# Reshaping a nanobody's interface with a Bacteroidota cytochrome c

The target is a cytochrome c from Bacteroidota: MTRNTCIFLLTSLFMMAGVAESCKETPYTQGKILYENFCENCHMRDGSGLEGLIPPLAGADFLKHNPEKIPCIIRKGLNEPIVVNGQTYDQEMSAVPNLSDFEITNVINYINSAWGNDYGYVKLEDVRRALEACPLYE

The starting design is a nanobody: QVQLVESGGGLVQAGGSLRLSCVVSGSVSSYIFMGWYRQAPGKQRELVAAIAQSGKTAYVDSVKGRFTISKDNAKKTVYLQMNSLKPEDTADYFCNLLLSPPKGDQVWGQGTQVTVSS

Here is the predicted structure of the unmutated complex.
């Protein structure tokens, strides 16, 4: 009984290790698809934007330091100047239409981890809270 | 429908200049920018220069100081002045119009070939 029990435990541990490696993929795939469909034409595939006209998302201090503002910018647009990496951007950004709270969360998490970014993970609950508090302006 | 027609491409010696033109036909009410893209053989299409409806311009680093984008609203024409051309600038050049939301759709021209010989 004891020798067979040890063999089964070793076999189970090996199989659990293999399963753990195979289970990682889904949230960034959805966020990437949303980025490609709704953001890429302006912000570029590599998130570089166009210096002086369209702000970068890759390596962007504004996104890193203002995570609470990003859901509202996506939902409502942006019609006031901002500074990104020391450069003023005053081109208006129109609202991105027809994205659910969940879809906004997914695209933010893609952006926050793409192109060498490390802006952190954003929870759906935090996105919903930010959207409830969006500023009243056009 | 909106159409874009490029002209001005050709063969030029390194160090030379070319001026590309893009004529817009049809009605355009609102857009983010007009731009010039290029595509070398076997490479992805890349943005080169853009001009917003306001007249504000932007350039990629590899062409800054050598290329100038401009527009003439009365002629509905966008220009790309290319100076100090290099063999690396050899590509098909495409005019692009990035329309304002809801989708940010792009309109493309047919392209004009620029070949820079060494």
């Amino acid at each position: 009984m004891t020798r067979n029990t040890c063999i089964f435990l070793l076999t189970s541990l090996f199989m659990m290790a293999g399963v753990a490696e195979s289970c990682k993929e889904t949230p960034y795939t959805q966020g990437k698809i949303l980025y490609e469909n709704f953001c890429e034409n302006c912000h570029m595939r590599d998130g570089s934007g166009l210096e002086g006209l369209i702000p970068p998302l890759a390596g962007a201090d504004f996104l890193k330091h203002n995570p609470e503002k990003i859901p509202c910018i996506i939902r409502k647009g942006l019609n006031e100047p901002i500074v990104v990496n020391g450069q003023t951007y005053d081109q208006e950004m129109s609202a991105v239409p027809n994205l659910s709270d969940f879809e906004i969360t997914n695209v933010i998490n893609y952006i926050n981890s793409a192109w060498g970014n490390d802006y952190g993970y954003v929870k759906l609950e935090d996105v919903r809270r930010a959207l409830e508090a969006c500023p009243l302006y056009e | 429908q909106v159409q874009l027609v490029e002209s001005g491409g050709g063969l030029v010696q390194a160090g030379g200049s070319l001026r590309l033109s893009c004529v817009v036909s049809g009605s355009v009410s609102s857009y983010i920018f007009m731009g010039w893209y290029r595509q070398a053989p076997g490479k992805q299409r890349e943005l080169v220069a853009a001009i917003a409806q306001s007249g504000k311009t932007a350039y990629v680093d590899s062409v800054k100081g050598r290329f100038t984008i401009s527009k003439d609203n009365a002629k509905k024409t966008v220009y790309l002045q290319m100076n100090s051309l290099k063999p690396e600038d050899t590509a098909d050049y495409f005019c692009n119009l990035l329309l304002s939301p809801p989708k940010g759709d792009q309109v493309w021209g047919q392209g004009t070939q620029v070949t820079v010989s060494s």

Numbering is sequential along each chain, not by an antibody scheme. All structures and changes in binding here come from computation, not experiment.

The nanobody sits across a loop and a helix. Its Phe33 (CDR1), Leu47 (framework) and Ala58 (CDR2) cover a hydrophobic patch of target Met44, Leu50 and Leu53. Its Lys56 and Lys64 form salt bridges with target Asp90 and Glu51, respectively. From CDR3, Leu98, Gly104 and Gln106 gather around the target's helical Asn41, while Pro101 rests on target Ser94.

Each design is built on, and compared with, the best so far, called the reference.

## 1. Ala58→Val

With Ala58→Val, the design ranks lower than the reference. Alanine lies against target Leu50 and Leu53, whereas the valine design cannot be placed reliably. Branching so near the backbone may crowd those leucines.

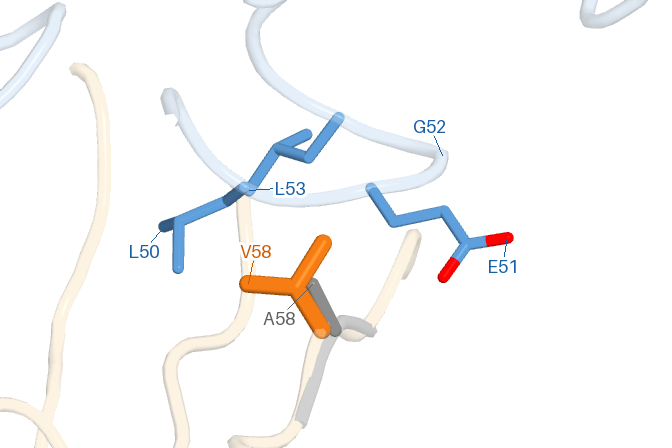
Ala58→Val laid onto the earlier pose, with the old side chain gray, the new one orange, and target Leu50, Glu51, Gly52 and Leu53 blue. In every panel, a dashed line is a polar contact in that particular model; the text counts only contacts that most of the models share.

## 2. Gly55→Asp and Gly104→Ser

Gly55→Asp with Gly104→Ser scores about level, so the reference stays. Binder position 55 has no persistent target contact as either residue. Position 104 hydrogen-bonds to target Asn41 through its backbone, which serine does too.

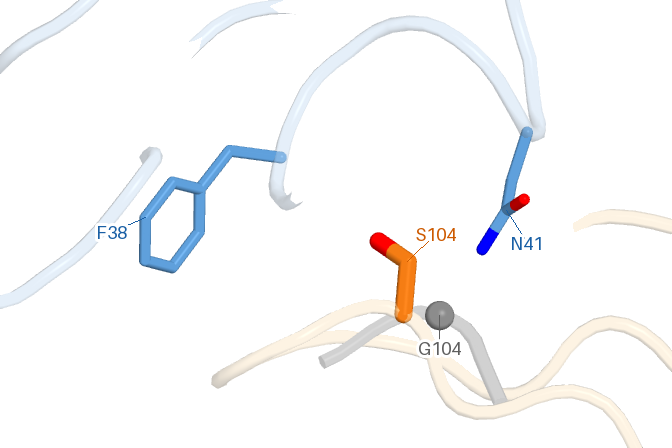
Gly104→Ser beside target Phe38 and Asn41.

## 3. Ile32→Val

Ile32→Val leaves the ranking essentially unchanged and is not kept. In CDR1, isoleucine grazes target Ile54, and the shorter valine grazes target Cys42 and Gln91. Neither seems to contribute much in this pose.

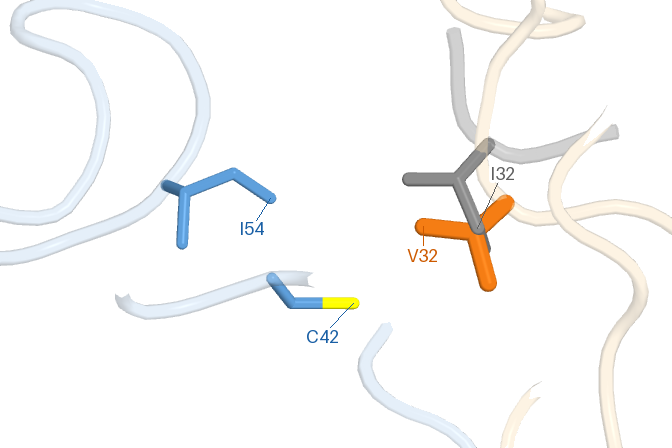
Ile32→Val near target Cys42 and Ile54.

## 4. Lys56→Ser

Lys56→Ser scores below the reference. The lysine pairs with target Asp90, lies along target Leu53 and hydrogen-bonds to the backbone of target Gly52. The serine design has no dependable pose, plausibly because a short, neutral side chain offers neither the reach nor the charge.

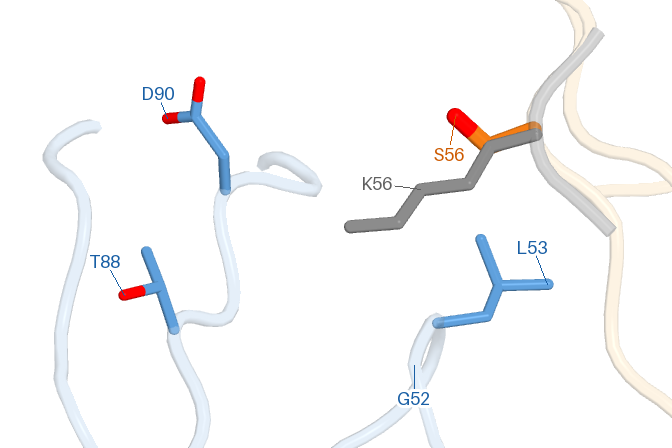
Lys56→Ser with target Gly52, Leu53, Thr88 and Asp90.

## 5. Pro101→Ser

The modelled interface improves with Pro101→Ser, which becomes the reference. Serine only brushes target Ser94, where proline sat firmly, but other residues engage: binder Ser100 bonds to Ser94 through its backbone, binder Lys103 meets target Phe38, and binder Ile32 meets target Gln91. Binder Lys56 comes off target Leu53. Removing the proline ring probably lets CDR3 settle differently.

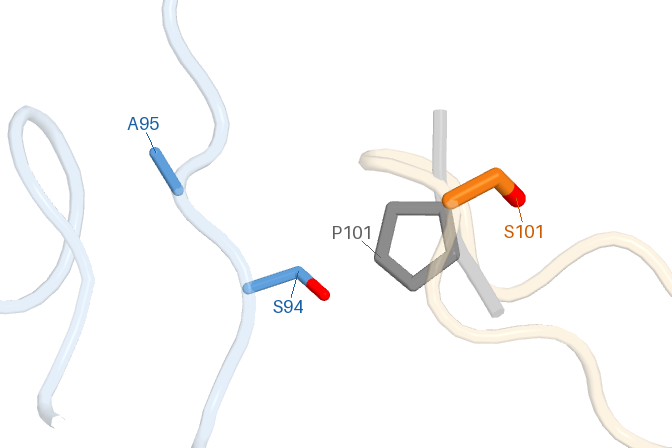
Pro101→Ser beside target Ser94 and Ala95.

## 6. Ala58→Tyr and Leu98→Asn

Together, Ala58→Tyr and Leu98→Asn rank higher, and both are carried forward. Tyrosine keeps alanine's contact with target Leu50 and reaches target Glu51 instead of Leu53. Asparagine only skims target Asn41, where leucine pressed on Asn41 and Cys42. Binder Phe33 shifts from target Leu53 to Cys42, and binder Lys64 loses its salt bridge. This design alone cannot apportion the credit.

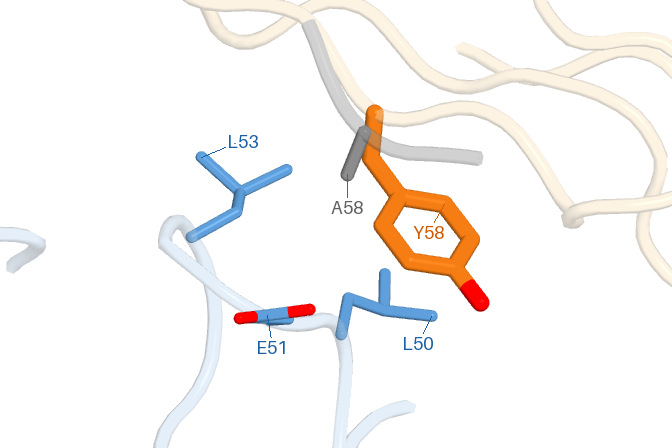
Ala58→Tyr with target Leu50, Glu51 and Leu53.

## 7. Pro102→Ser

Pro102→Ser scores above the reference and replaces it. The residue leaves target Pro97 to lie lightly against target Asn37, Phe38 and Asn41. Binder Asn98 and the Ser100 backbone now hydrogen-bond to target Asn41, and binder Ser101 to the backbone of target Phe38.

In exchange, binder Ser100 releases target Ser94, binder Gly104 loses its bond to target Asn41, and binder Ile32 stops packing against target Gln91. Freed of another proline, CDR3 appears able to bring its polar groups onto the helix.

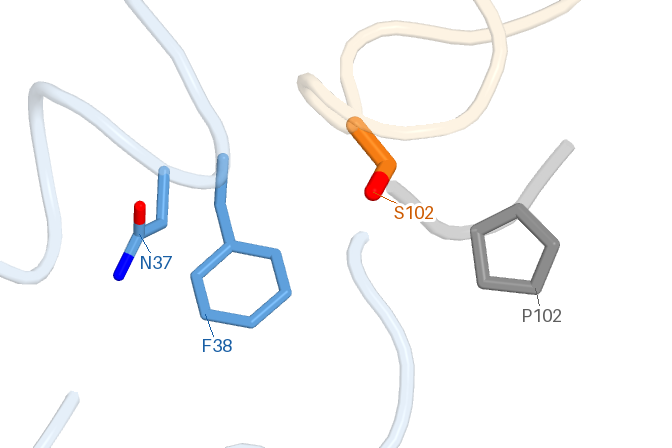
Pro102→Ser near target Asn37 and Phe38, with the old binder laid onto the new pose.

## 8. Tyr58→Ala

On reverting Tyr58→Ala, the modelled interface deteriorates, so tyrosine stays. Alanine trades target Glu51 for Leu53, and the surrounding packing rearranges: binder Phe33 moves from target Leu50 to Ile54, while binder Ile32 and Ala52 lose target Cys42 and Leu53. This isolates a contribution from tyrosine. Its flat ring may cover the loop without the crowding suspected for valine.

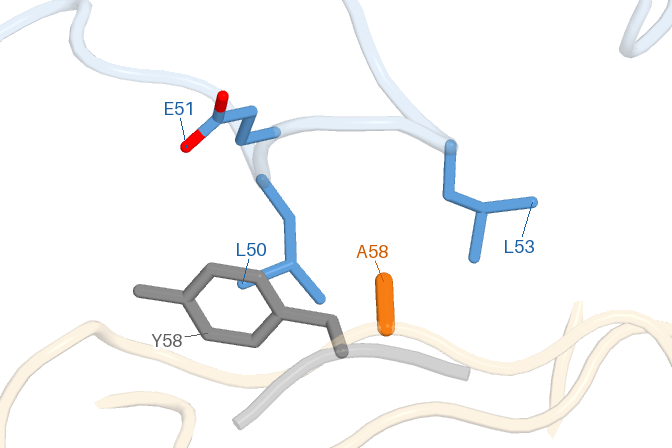
Tyr58→Ala with target Leu50, Glu51 and Leu53.

## 9. Ala50→Ser

Ala50→Ser ranks far lower and is discarded. This CDR2 alanine just reaches target Leu50 and Leu53, and with serine no trustworthy pose emerges. A hydroxyl beside these leucines would probably shed water without finding a hydrogen-bond partner.

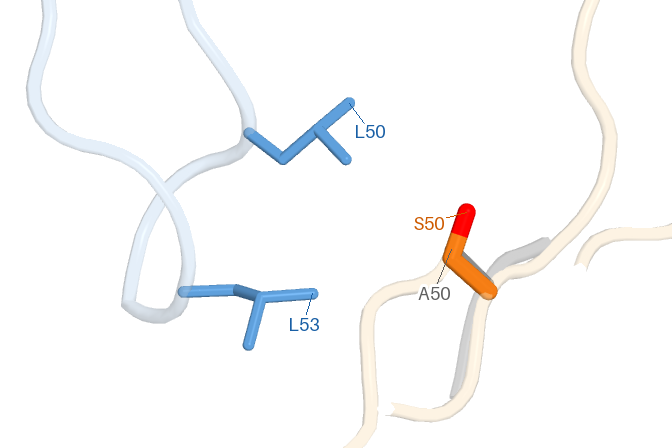
Ala50→Ser facing target Leu50 and Leu53.

## 10. Lys103→Asp

The Lys103→Asp design scores below the reference. Aspartate keeps lysine's packing and backbone bond with target Asn37 and adds a hydrogen bond to target Asn41. That asparagine also gains the binder's Ser101 and Ser102 backbones as partners, but loses binder Asn98 and Ser100. The rewired network may be less favorable, though the contacts do not settle why.

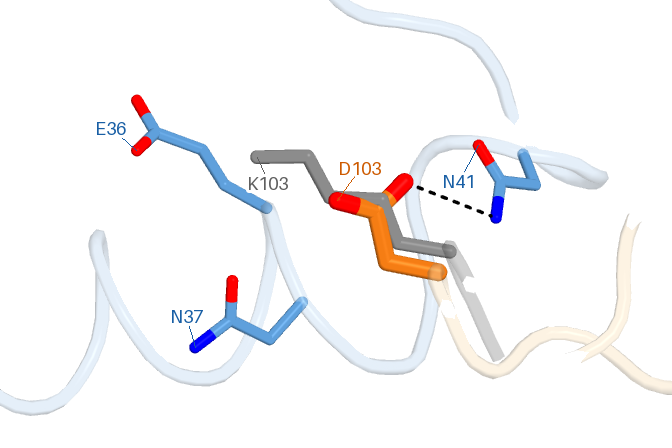
Lys103→Asp beside target Glu36, Asn37 and Asn41.

## 11. Gln106→Asn

Gln106→Asn ranks higher and gives the new reference. The shorter amide still hydrogen-bonds to target Asn41 but no longer leans on it, and binder Asn98 gains a bond to that residue's backbone. Binder Phe33 loses target Cys42. Trimming a methylene may give the polar groups room to align.

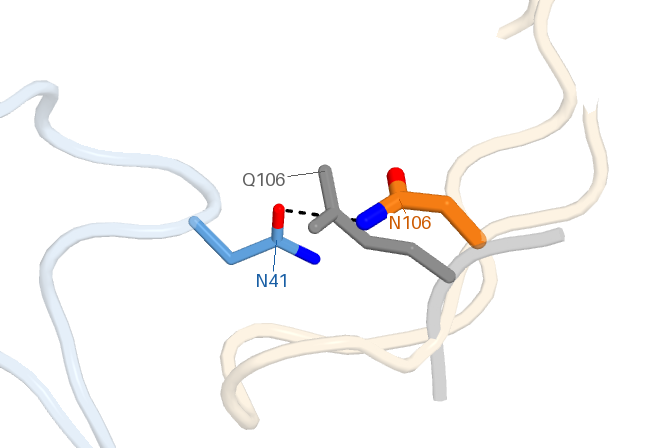
Gln106→Asn beside target Asn41.

## 12. Ile32→Ala and Phe33→Trp

With Ile32→Ala and Phe33→Trp, the design scores far below the reference. Binder Ile32 had rested on target Cys42, its backbone bonded to target Gln91, and binder Phe33 on target Leu50. The new pose is too uncertain to read. Alanine may leave a gap or tryptophan may be too bulky, but the effects cannot be separated.

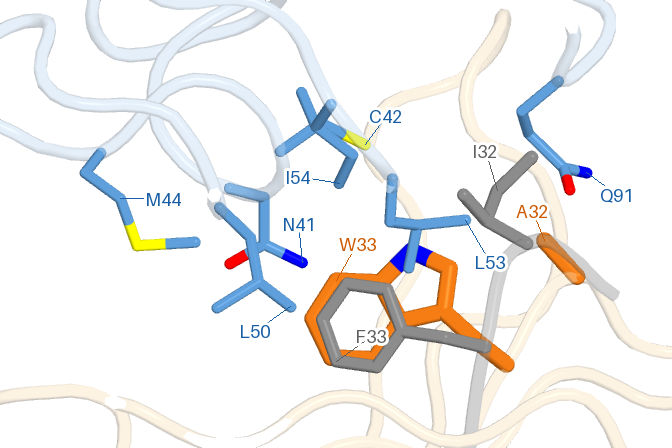
Ile32→Ala and Phe33→Trp amid target residues including Cys42, Leu50, Leu53 and Gln91.

## 13. Ser100→His and Ser101→Leu

The modelled interface deteriorates sharply under Ser100→His and Ser101→Leu, and neither is kept. Histidine retains the backbone bond to target Asn41 and reaches target Pro97. Leucine turns to target Val96, giving up serine's contact with target Cys42 and its bond to the Phe38 backbone. Binder Lys103 swaps packing against target Asn37 for a salt bridge with Glu40. The missing hydroxyl at 101 is a plausible cause, but histidine could share the blame.

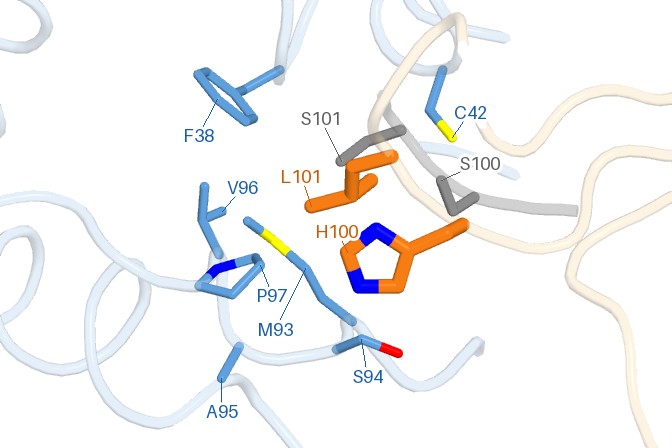
Ser100→His and Ser101→Leu with target residues including Phe38, Cys42, Val96 and Pro97.

## 14. Ala50→Val

Ala50→Val ranks lower, leaving the reference in place. Valine makes fuller contact with target Leu50, but binder Phe33 and Leu47 both lose that leucine, and binder Asn98 loses the backbone of target Asn41. Despite gains elsewhere, the added bulk seems to displace useful neighbors.

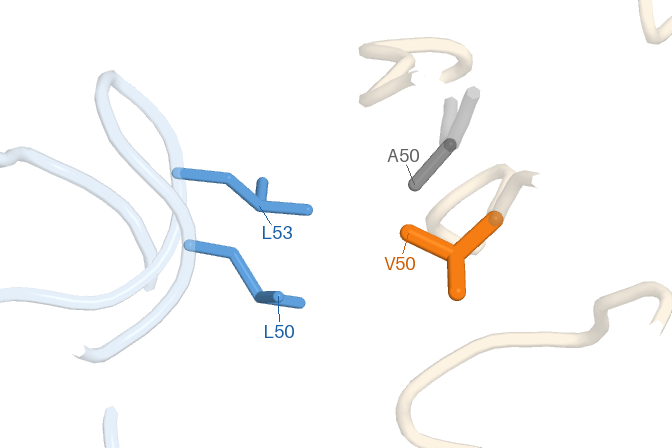
Ala50→Val facing target Leu50 and Leu53.

## 15. Tyr58→Ala and Ser101→Pro

The double reversion Tyr58→Ala and Ser101→Pro scores below the reference. Alanine again exchanges target Glu51 for Leu53. Proline, unable to donate a hydrogen bond, leaves target Phe38 and Cys42 for Ser94 and Val96. Binder Asp61 also approaches the like-charged target Glu51. The result agrees with the earlier single mutations at both positions.

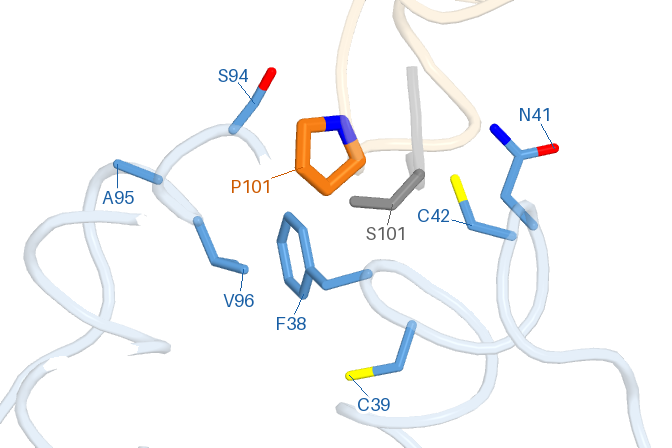
Ser101→Pro with target residues including Phe38, Cys42, Ser94 and Val96.

## 16. Ile32→Leu

Ile32→Leu ranks far below the reference. The backbone bond to target Gln91 survives, but the packing against target Cys42 does not. Since valine was tolerated earlier, albeit in a different setting, branching at the β-carbon may be what fits here.

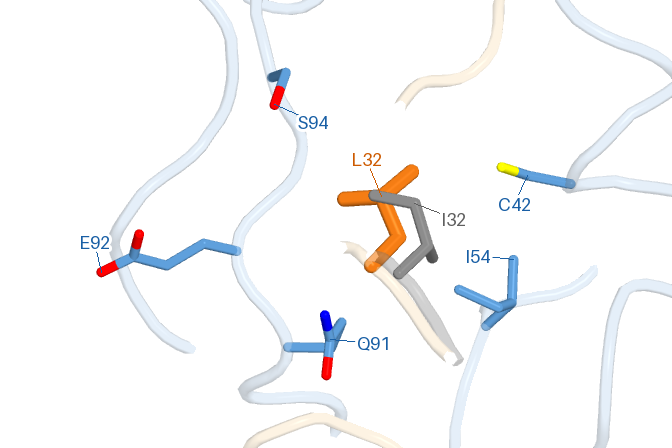
Ile32→Leu with target residues including Cys42, Ile54 and Gln91.

## 17. Ser102→Gly

With Ser102→Gly, the modelled interface deteriorates greatly, and serine stays. In the reference its backbone hydrogen-bonds to target Asn41, whereas glycine makes only glancing contact with target Asn37, Phe38 and Asn41. Glycine may leave the loop too mobile, much as proline may have held it too stiffly.

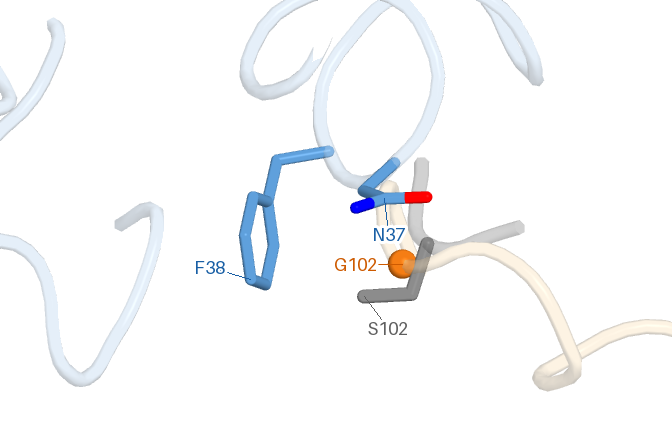
Ser102→Gly near target Asn37 and Phe38.

## The final design and what the target wants

The best design comes from step 11: QVQLVESGGGLVQAGGSLRLSCVVSGSVSSYIFMGWYRQAPGKQRELVAAIAQSGKTYYVDSVKGRFTISKDNAKKTVYLQMNSLKPEDTADYFCNLNLSSSKGDNVWGQGTQVTVSS

It carries Ala58→Tyr, Leu98→Asn, Pro101→Ser, Pro102→Ser and Gln106→Asn. It ranks far above the start, and its interface is predicted with confidence.

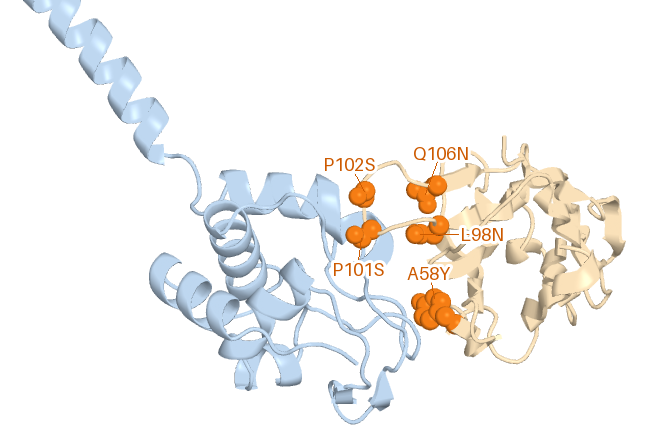
The final complex, with the target pale blue, the binder pale orange and the side chains that differ from the start as orange spheres.

Against the target's helix, the predictions favor a largely small, polar CDR3. Binder Asn98, Asn106 and the backbones of Ser100 and Ser102 hydrogen-bond to target Asn41. Binder Ser101 and Lys103 bond to the backbones of target Phe38 and Asn37, respectively.

Against the target's loops, they favor closely fitted hydrophobic and aromatic side chains: binder Phe33, Leu47 and Tyr58 around target Leu50, binder Ala52 on target Leu53, and a small, nonpolar alanine at binder position 50. Binder Ile32 spans target Cys42 and Gln91, and the long, positive binder Lys56 reaches target Asp90.

In the binder, the predictions disfavor proline at 101 or 102, glycine at 102, aspartate at 103, serine at 56, alanine or valine at 58, leucine at 32, and added polarity or bulk at 50. A mutation that gains a contact of its own can still rank lower when its neighbors lose theirs.